# A helical minibinder against ribonuclease VapC

A tryptophan sits on a helix of ribonuclease VapC from Actinomycetes, flanked by small hydrophobic side chains and a few charged ones. This helix and a nearby loop form the site for a 78-residue minibinder. All structures and binding outcomes here come from computational prediction, with nothing measured experimentally.

Target sequence: MIVVGDTSGLVAAFNPADEEHSRARAVLQEAALTVLSPLVLLEIEHVTTRNINRDAAYAVNDWLLAQERGGRIAIAEVTAEVLRVARQVQRRYAALKLDLTDATNVALAERYETADILTLDRRDFRAVAPLTAHDAFRVLPDDF

Starting binder: MSKAAEFLVYLFNSSVELASDLIENFDPDEEDAFEEAMISLSSSIKALKGMLSDDELDEMTDVKDDLEEEWEERKRSQ

Here is the predicted structure of the unmutated complex.
């Protein structure tokens, strides 16, 4: 299973004090590869800095890079071509007012040929159709 | 322990597991991966300063140093 990691899902998976920790961590354990965009990485840094401090955010950055070397996490390239697909998603679903991070996750799900998204923010991923042949996103951990 | 400390200890323990797996499955071509695990351990210890006691931080530093020595022993044995 390849999973695209969104900010809220990854933060829950990394934080034992989060109510959703065990469920989100189970997604990471099941996934052969968890993919995150640099936009998600930046959002995790902002959340960690706000909630704790900058040294904690640097520890998360170093941890993610170590996990990437271990082969279970991929930090995806976000080229102009990926962003063009993300903009197409934002235009198609204009009423949802998707941010660029969410739309880029949709584009990366197509690139990695998966419909599996790790997120706690279910509403938008329930409303958006995958760009693959899948009928709907599997919104993890809820859809486990 | 505070919620922040629990989070950072979780990251530390996760990188201990990663480093331990690299040692168990020793491959000298994976030295960059081991070094990044060690950086992650150091960053977690630094972030925990002021959240854990000096004794607790010393124990974590000892774990890190032991992993480094195990890696060096595997290198000498290849």
């Amino acid at each position: 299973m390849i999973v695209v990691g969104d900010t809220s899902g990854l933060v829950a998976a990394f934080n034992p004090a989060d109510e959703e920790h065990s469920r989100a961590r189970a997604v990471l354990q099941e996934a052969a590869l968890t993919v995150l965009s640099p936009l998600v990485l930046l959002e995790i840094e902002h959340v960690t800095t706000r909630n704790i401090n900058r040294d904690a955010a640097y520890a998360v950055n170093d941890w993610l890079l170590a996990q990437e070397r271990g082969g279970r996490i991929a930090i995806a390239e976000v080229t102009a071509e990926v962003l063009r697909v993300a903009r197409q998603v934002q235009r198609r679903y204009a009423a949802l007012k998707l941010d660029l991070t969410d739309a880029t996750n949709v584009a990366l799900a197509e690139r990695y040929e998966t419909a599996d998204i790790l997120t706690l923010d279910r509403r938008d991923f329930r409303a958006v159709a995958p760009l693959t042949a899948h009928d709907a996103f599997r919104v993890l951990p809820d859809d486990f | 322990m505070s919620k922040a400390a629990e989070f950072l200890v979780y990251l530390f323990n996760s990188s201990v597991e990663l480093a331990s797996d690299l040692i168990e499955n020793f491959d000298p071509d994976e030295e960059d991966a081991f070094e990044e695990a060690m950086i992650s351990l150091s960053s977690s210890i630094k972030a925990l300063k002021g959240m854990l006691s000096d004794d607790e931080l010393d124990e974590m530093t000892d774990v890190k140093d032991d992993l480094e020595e195990e890696w060096e022993e595997r290198k000498r044995s290849q």

The binder's first helix runs from the target loop around Pro16 across Val60 and Trp63. Its second helix follows the target's Asp55, Ala59, Asp62, Ala66 and Arg69. Each variant is made from the working design, the best so far, and compared with it. Substitutions are always in the binder.

## 1. A4F, L8S, D32Y

The binder's Ala4 rests on the target's Ile52 and Leu8 on its Ala56, while Asp32 only grazes its Arg69. With these substitutions, predicted binding is much weaker.

Phe4 still meets Ile52 and Tyr32 lies against Arg69, but Ser8 hardly reaches Ala56. The binder's Tyr10 and Ser14 also lose hydrogen bonds to the target's Arg25 and Gln67, respectively. Extra bulk at position 4 and lost hydrophobic cover at position 8 may together shift the first helix.

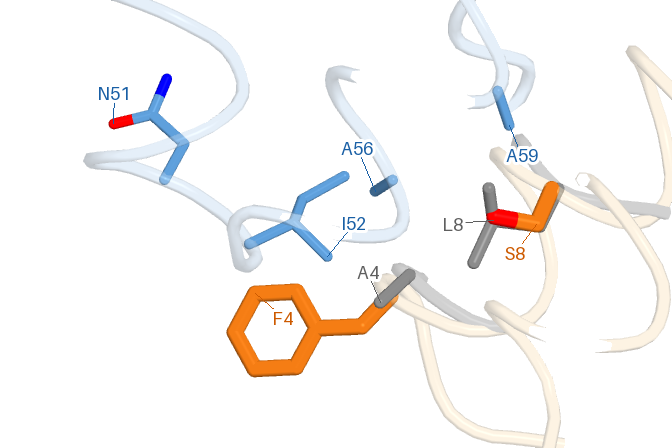
A4F and L8S near the target's Ile52 and Ala56, with old side chains in gray, new ones in orange and target residues in blue. Here and below, any dashes link polar atoms that lie close in one sampled model; only those that persist from model to model count as bonds in the text.

## 2. Y10F, L18Y, K46H

The binder's Tyr10 lies against the target's Phe14, Pro16, His21 and Arg25, hydrogen bonding to the arginine. Leu18 covers the target's Ala66, and Lys46 brushes its Asp55. Predicted binding is essentially unchanged.

Phe10 keeps the ring contacts without the hydrogen bond. Tyr18 bonds to the backbone of the target's Gly70 and His46 to Asp55, while the binder's Ser14 loses its bond to Gln67. Either the tyrosine hydroxyl at position 10 matters little or the new bonds offset its loss.

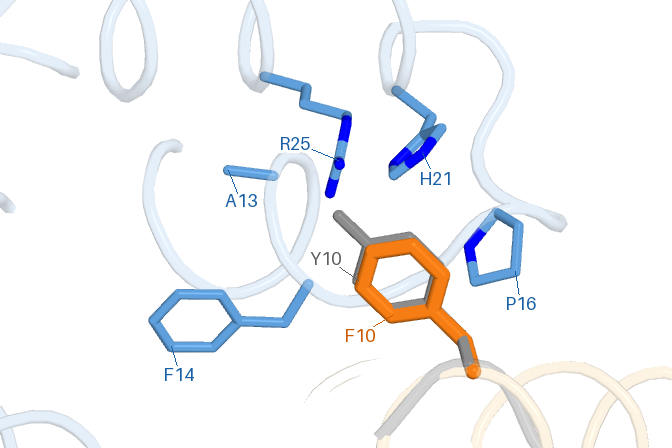
Y10F beside the target's Phe14, Pro16, His21 and Arg25.

## 3. E6F, S15V, S43F

In the binder, Glu6 skims the target's Pro16 and Ala17, and Ser15 its Trp63. Ser43 sits against the target's Ala59 and hydrogen bonds to its Asp62. The variant is predicted to bind much more weakly.

No reliable placement on the target emerges, so there are no new contacts to read. S43F is a plausible culprit, since it removes a hydroxyl and puts a ring where the helices come close.

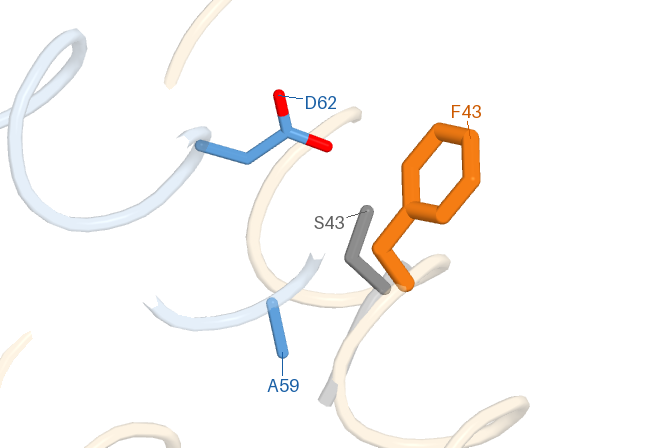
S43F with the target's Ala59 and Asp62.

## 4. L11N, S15N, S40K

The binder's Leu11 nestles against the target's Val60 and Trp63, Ser15 is at the edge of that tryptophan, and Ser40 contacts the target's Asp62. Predicted binding falls sharply.

The binder's position is now uncertain. Asparagine is about the size of leucine, but burying its amide against hydrophobic side chains is probably costly. Any attraction between Lys40 and Asp62 fails to rescue the combination.

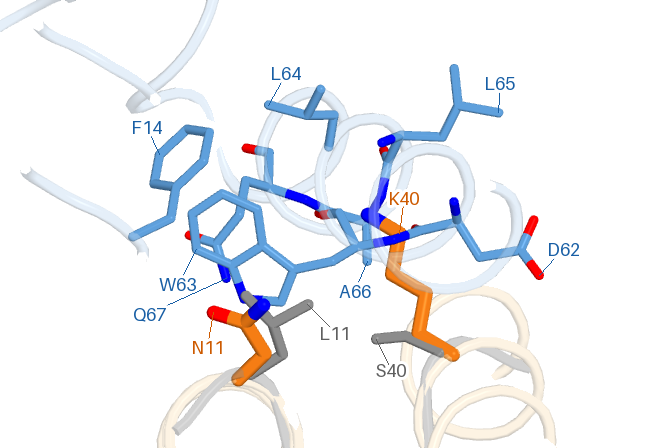
L11N and S40K near the target's Asp62 and Trp63, with the variant laid onto the working design's pose.

## 5. F7Y, S40D, S44A

The binder's Phe7 fits among the target's Phe14, Asn15, Ile52 and Val60. Ser40 lies on the target's Asp62, and Ser44 just reaches its Ala59. Here too, predicted binding is far weaker.

The complex has no dependable arrangement. Tyr7 would bring a hydroxyl into mostly nonpolar surroundings, and Asp40 would face another carboxylate. Either could contribute.

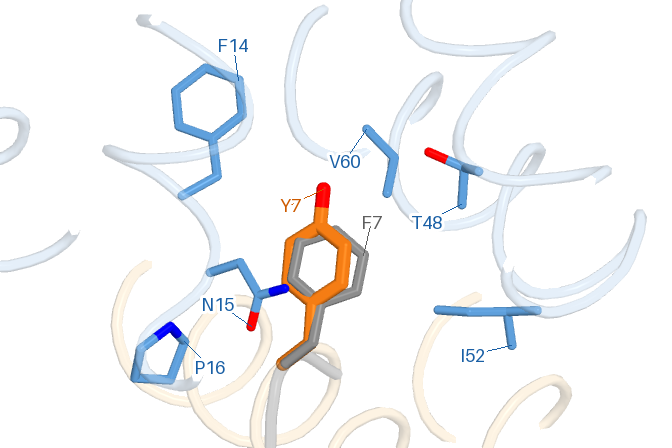
F7Y among the target's Phe14, Asn15, Ile52 and Val60.

## 6. L11Y, S15L, E36I

These substitutions replace the binder's Leu11 and Ser15, both by the target's Trp63, and Glu36, which lies over the target's Ala66 and forms a salt bridge with its Arg69. The result is a large drop in predicted binding.

The variant cannot be placed with confidence. Tyrosine may be too large for the space beside Val60 and Trp63, especially with a bigger neighbor at position 15.

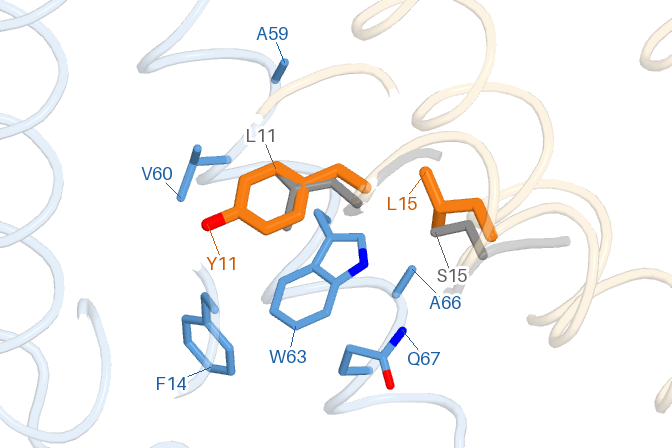
L11Y and S15L near the target's Val60 and Trp63.

## 7. A4F, F7M, Y10K

Along the binder's first helix, Ala4 touches the target's Ile52, Phe7 spans its Phe14 and Val60, and Tyr10 reaches its Arg25. Predicted binding weakens greatly.

There is no trustworthy pose to inspect. Lys10 could be repelled by Arg25, while the other substitutions reshape the hydrophobic face around Ile52.

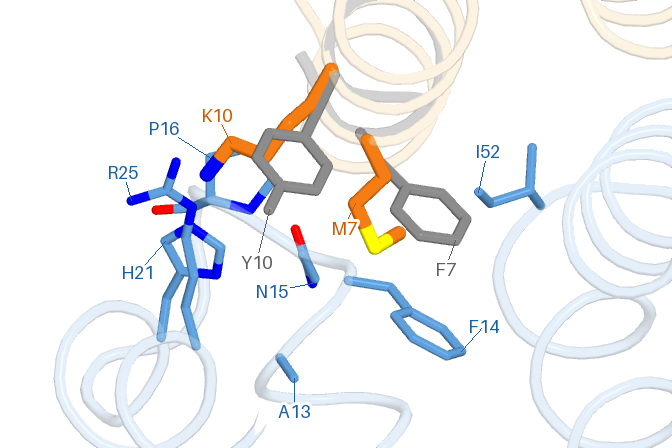
F7M and Y10K near the target's Phe14, Pro16 and Arg25, with the variant superposed on the working design's pose.

## 8. Y10L, D32E, S44F

The binder's Tyr10 covers the target's Phe14, Pro16, His21 and Arg25, whereas Asp32 and Ser44 have only glancing contact with the target's Arg69 and Ala59. This variant has weaker predicted binding.

Glu32 gains a salt bridge to Arg69, and Phe44 lies against Ala59 and the target's Trp63. However, Leu10 only skims the tyrosine's former partners. The binder's Leu11 moves from the target's Val60 toward Phe14, and Ser14 loses its bond to Gln67. The gains may come at the price of a less well seated first helix.

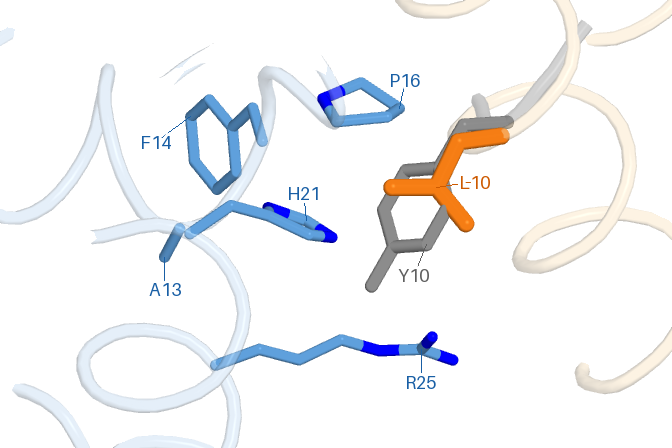
Y10L beside the target's Phe14, Pro16, His21 and Arg25.

## 9. K3R, L11H, E36M

The binder's Lys3 touches the target's Ala17, Leu11 its Val60 and Trp63, and Glu36 its Ala66 and Arg69. Much weaker binding is predicted.

The pose is unresolved. This is the third replacement of Leu11 to accompany such a loss, which suggests that the patch prefers an aliphatic side chain to a polar or aromatic one, although none was tried alone.

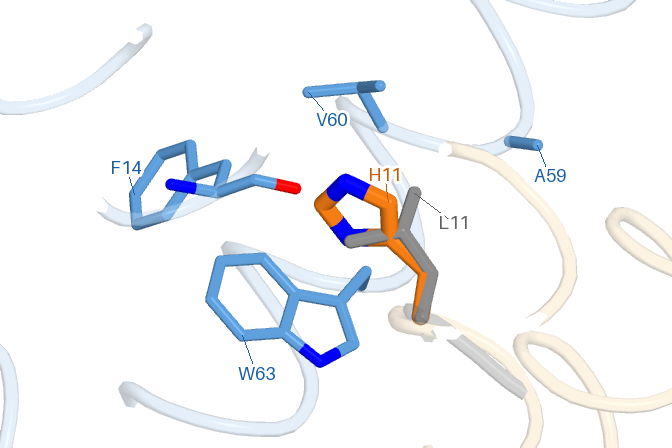
L11H next to the target's Val60 and Trp63.

## 10. A37I, S43W, S44I

On the binder's second helix, Ala37 and Ser44 lightly touch the target's Ala66 and Ala59, and Ser43 bonds to its Asp62. Predicted binding drops steeply.

No convincing complex forms in the model. All three substitutions add bulk to a face that lies near the target helix, and they may simply hold the two apart.

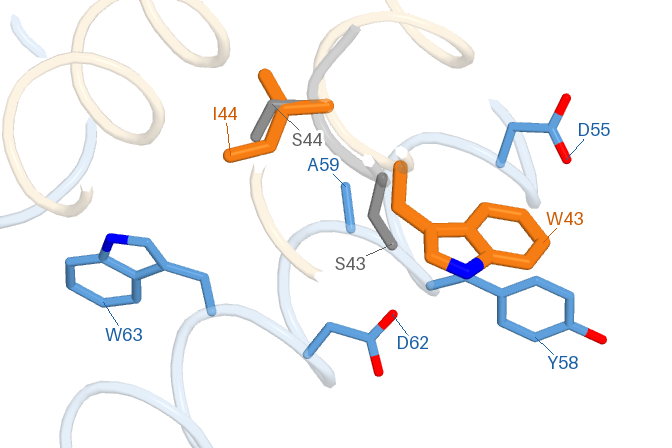
S43W and S44I facing the target's Asp55, Ala59, Asp62 and Trp63.

## 11. E36Q, S43G, A47T

The binder's Glu36 pairs with the target's Arg69, Ser43 bonds to its Asp62, and Ala47 rests on its Asp55. The prediction is for far weaker binding.

Again the placement is unreliable. Glycine cannot crowd the target, but it removes the hydroxyl and, like threonine, is less favorable in a helix than what it replaces. Smallness alone may not be enough at position 43.

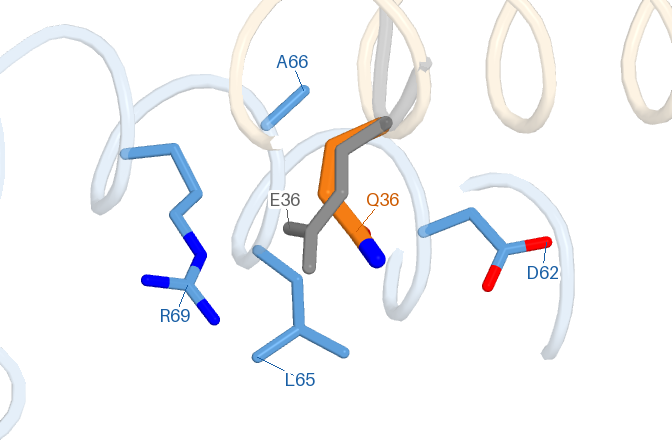
E36Q near the target's Ala66 and Arg69.

## 12. A4G, Y10D, S40D

Before substitution, the binder's Ala4 meets the target's Ile52, Tyr10 its Phe14, Pro16 and Arg25, and Ser40 its Asp62. Predicted binding is greatly weakened.

The model settles on no clear pose. Gly4 gives up a methyl contact and may loosen the helix, and Asp40 again puts like charges together. The effect of Asp10 cannot be separated from these.

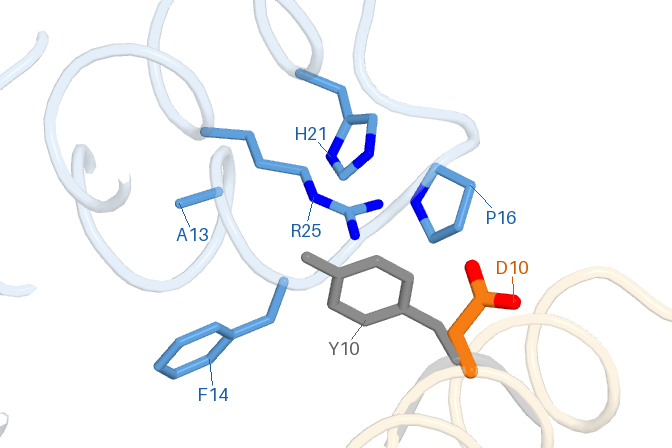
Y10D beside the target's Phe14, Pro16 and Arg25.

## 13. K3D, Y10S, E36Q

The binder's Lys3 lies on the target's Ala17, Tyr10 stretches from its Phe14 to Arg25, and Glu36 makes the salt bridge to its Arg69. Predicted binding is stronger, and this variant becomes the working design.

Asp3 keeps the Ala17 contact. Ser10 touches the target's Pro16 and hydrogen bonds to the backbone of Phe14, and the binder's Glu6 now also rests on Pro16. Gln36 stays against Ala66 and Arg69 without a salt bridge.

A short hydroxyl side chain may let the helix settle against the loop, though credit belongs to the whole set. Neither the Tyr10 ring nor the Glu36 charge is essential, so the loss in variant 11 more likely involves S43G or A47T.

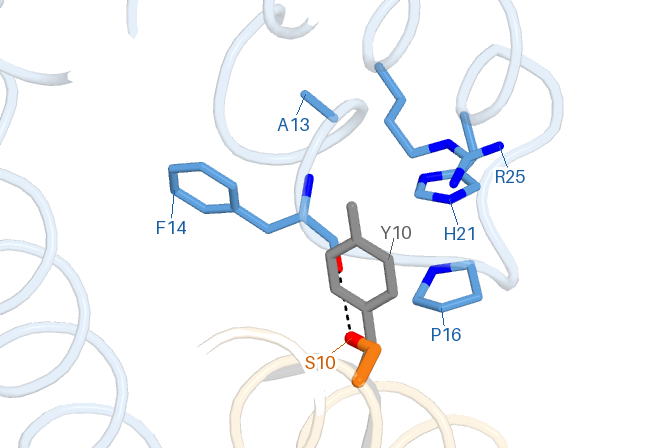
Y10S with the target's Phe14, Pro16, His21 and Arg25.

## 14. F7M, D32S, I39V

In the new working design, Phe7 contacts the target's Phe14, Asn15, Pro16, Ile52 and Val60. Asp32 grazes the target's Arg69, and Ile39 lies on its Asp62. The substitutions leave predicted binding much weaker.

Met7 retains only Phe14 and Asn15, Ser32 hydrogen bonds to Arg69, and Val39 stays on Asp62. The binder's Ser14 loses its hydrogen bond to the target's Trp63. That loss may signal a disturbed interface center, but its cause is unclear.

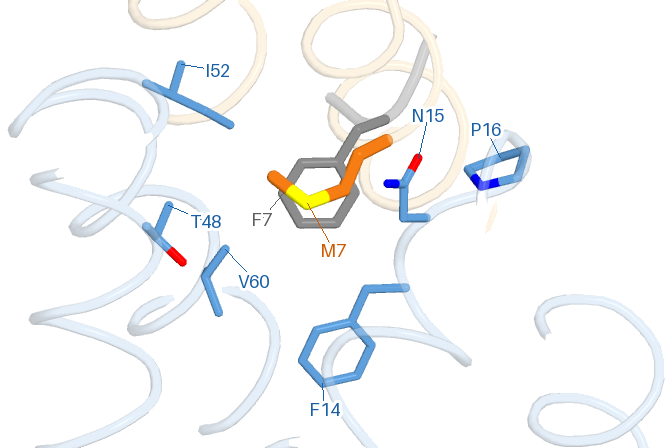
F7M among the target's Phe14, Asn15, Ile52 and Val60.

## 15. F7Y, A33M, Q36T

Besides Phe7 in its largely hydrophobic niche, this variant replaces the binder's Ala33 and Gln36. Both touch the target's Arg69, and Gln36 also covers its Ala66. Binding is predicted to be weaker.

Tyr7 keeps the target's Phe14, Asn15 and Val60 but loses Pro16 and Ile52. Met33 stays on Arg69, while Thr36 reaches only Ala66. The added hydroxyl at position 7 may fit poorly, and threonine may be too short at position 36.

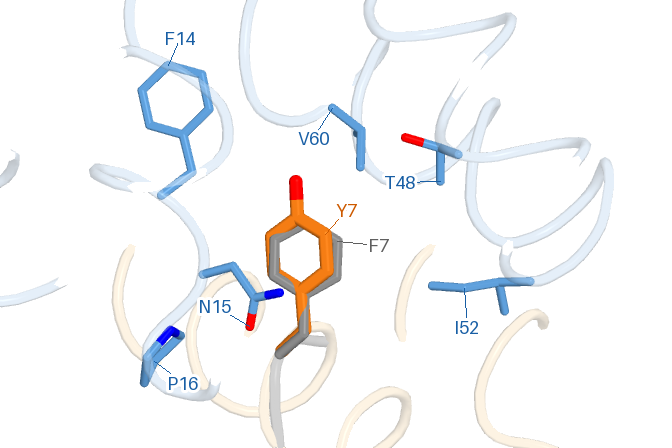
F7Y near the target's Phe14, Pro16, Ile52 and Val60.

## 16. Q36F, S43M, S44Y

The binder's Gln36 spans the target's Ala66 and Arg69, Ser43 bonds to its Asp62, and Ser44 borders its Ala59. Predicted binding declines severely.

No credible pose remains. Phenylalanine, tryptophan, glycine and methionine at position 43 have now all accompanied large losses, consistent with a need for both serine's size and its hydroxyl.

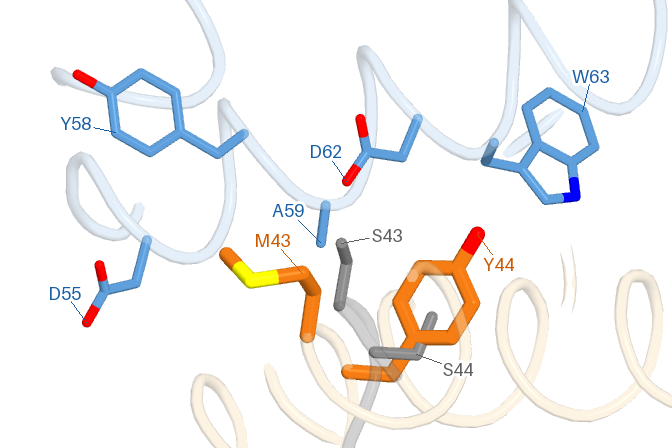
S43M and S44Y facing the target's Ala59, Asp62 and Trp63.

## 17. E6Q, F7L, E30R

The binder's Glu6 rests on the target's Pro16, and Phe7 reaches from its Phe14 to Ile52 and Val60. Glu30, in the binder's loop, has no consistent partner on the target. Predicted binding strengthens, and the variant becomes the working design.

Arg30 hydrogen bonds to the backbone of the target's Arg69, which may secure that end of the interface. Gln6 only brushes Pro16, and Leu7 touches just Phe14 and Asn15. Met7 had the same partners in variant 14, so these contacts do not explain the difference. Leucine may fit better, or the other substitutions may carry the gain.

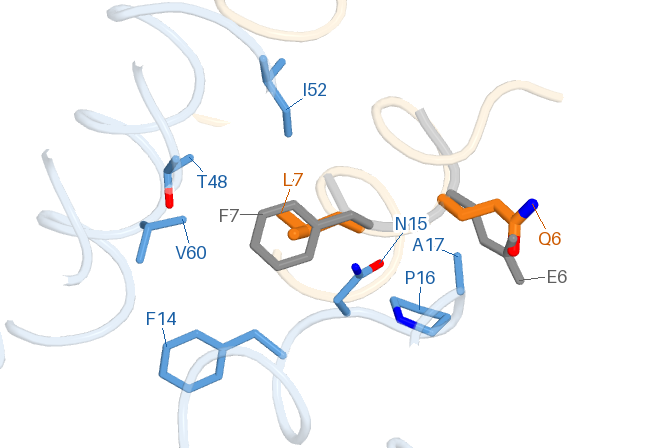
F7L and E6Q near the target's Phe14, Asn15 and Pro16.

## What the target favors

The best design is variant 17, combining K3D, Y10S and E36Q with E6Q, F7L and E30R. Its modelled interface is confident, and its predicted binding is much stronger than the starting binder's.

Final binder: MSDAAQLLVSLFNSSVELASDLIENFDPDREDAFEQAMISLSSSIKALKGMLSDDELDEMTDVKDDLEEEWEERKRSQ

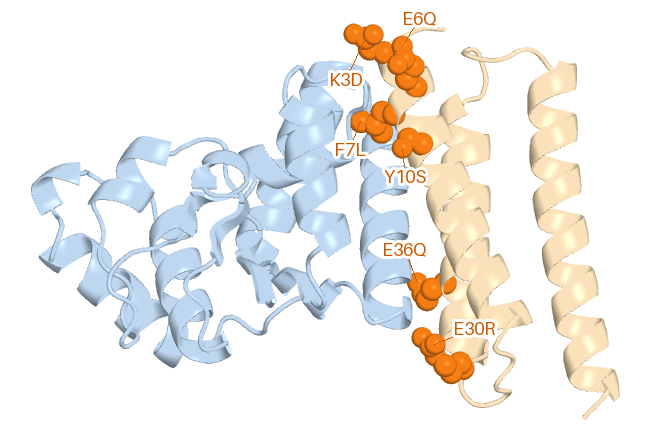
The final complex, with the target in pale blue, the binder in pale orange and side chains that differ from the start as orange spheres.

Because substitutions always came in groups, preferences at single positions are inferences. At the center, the predictions favor the binder's Leu11 against the target's Val60 and Trp63, with Ser14 hydrogen bonding to the tryptophan. The binder's Ala4 and Leu8 extend this hydrophobic face over the target's Ile52 and Ala56. Toward the target's Phe14 and Pro16, they favor leucine at position 7, where phenylalanine also serves, and serine at position 10.

On the second helix, they favor small side chains near the target's Ala59 and Asp62, above all Ser43 with its hydrogen bond. Around the target's Arg69, the favored arrangement is the binder's Gln36 and Ala33 alongside it, Asp32 in a salt bridge and Arg30 reaching its backbone.

The predictions argue against polar or aromatic replacements for Leu11, tyrosine or methionine at position 7, a charge at position 40, bulk at positions 43 and 44, and glycine at positions 4 and 43.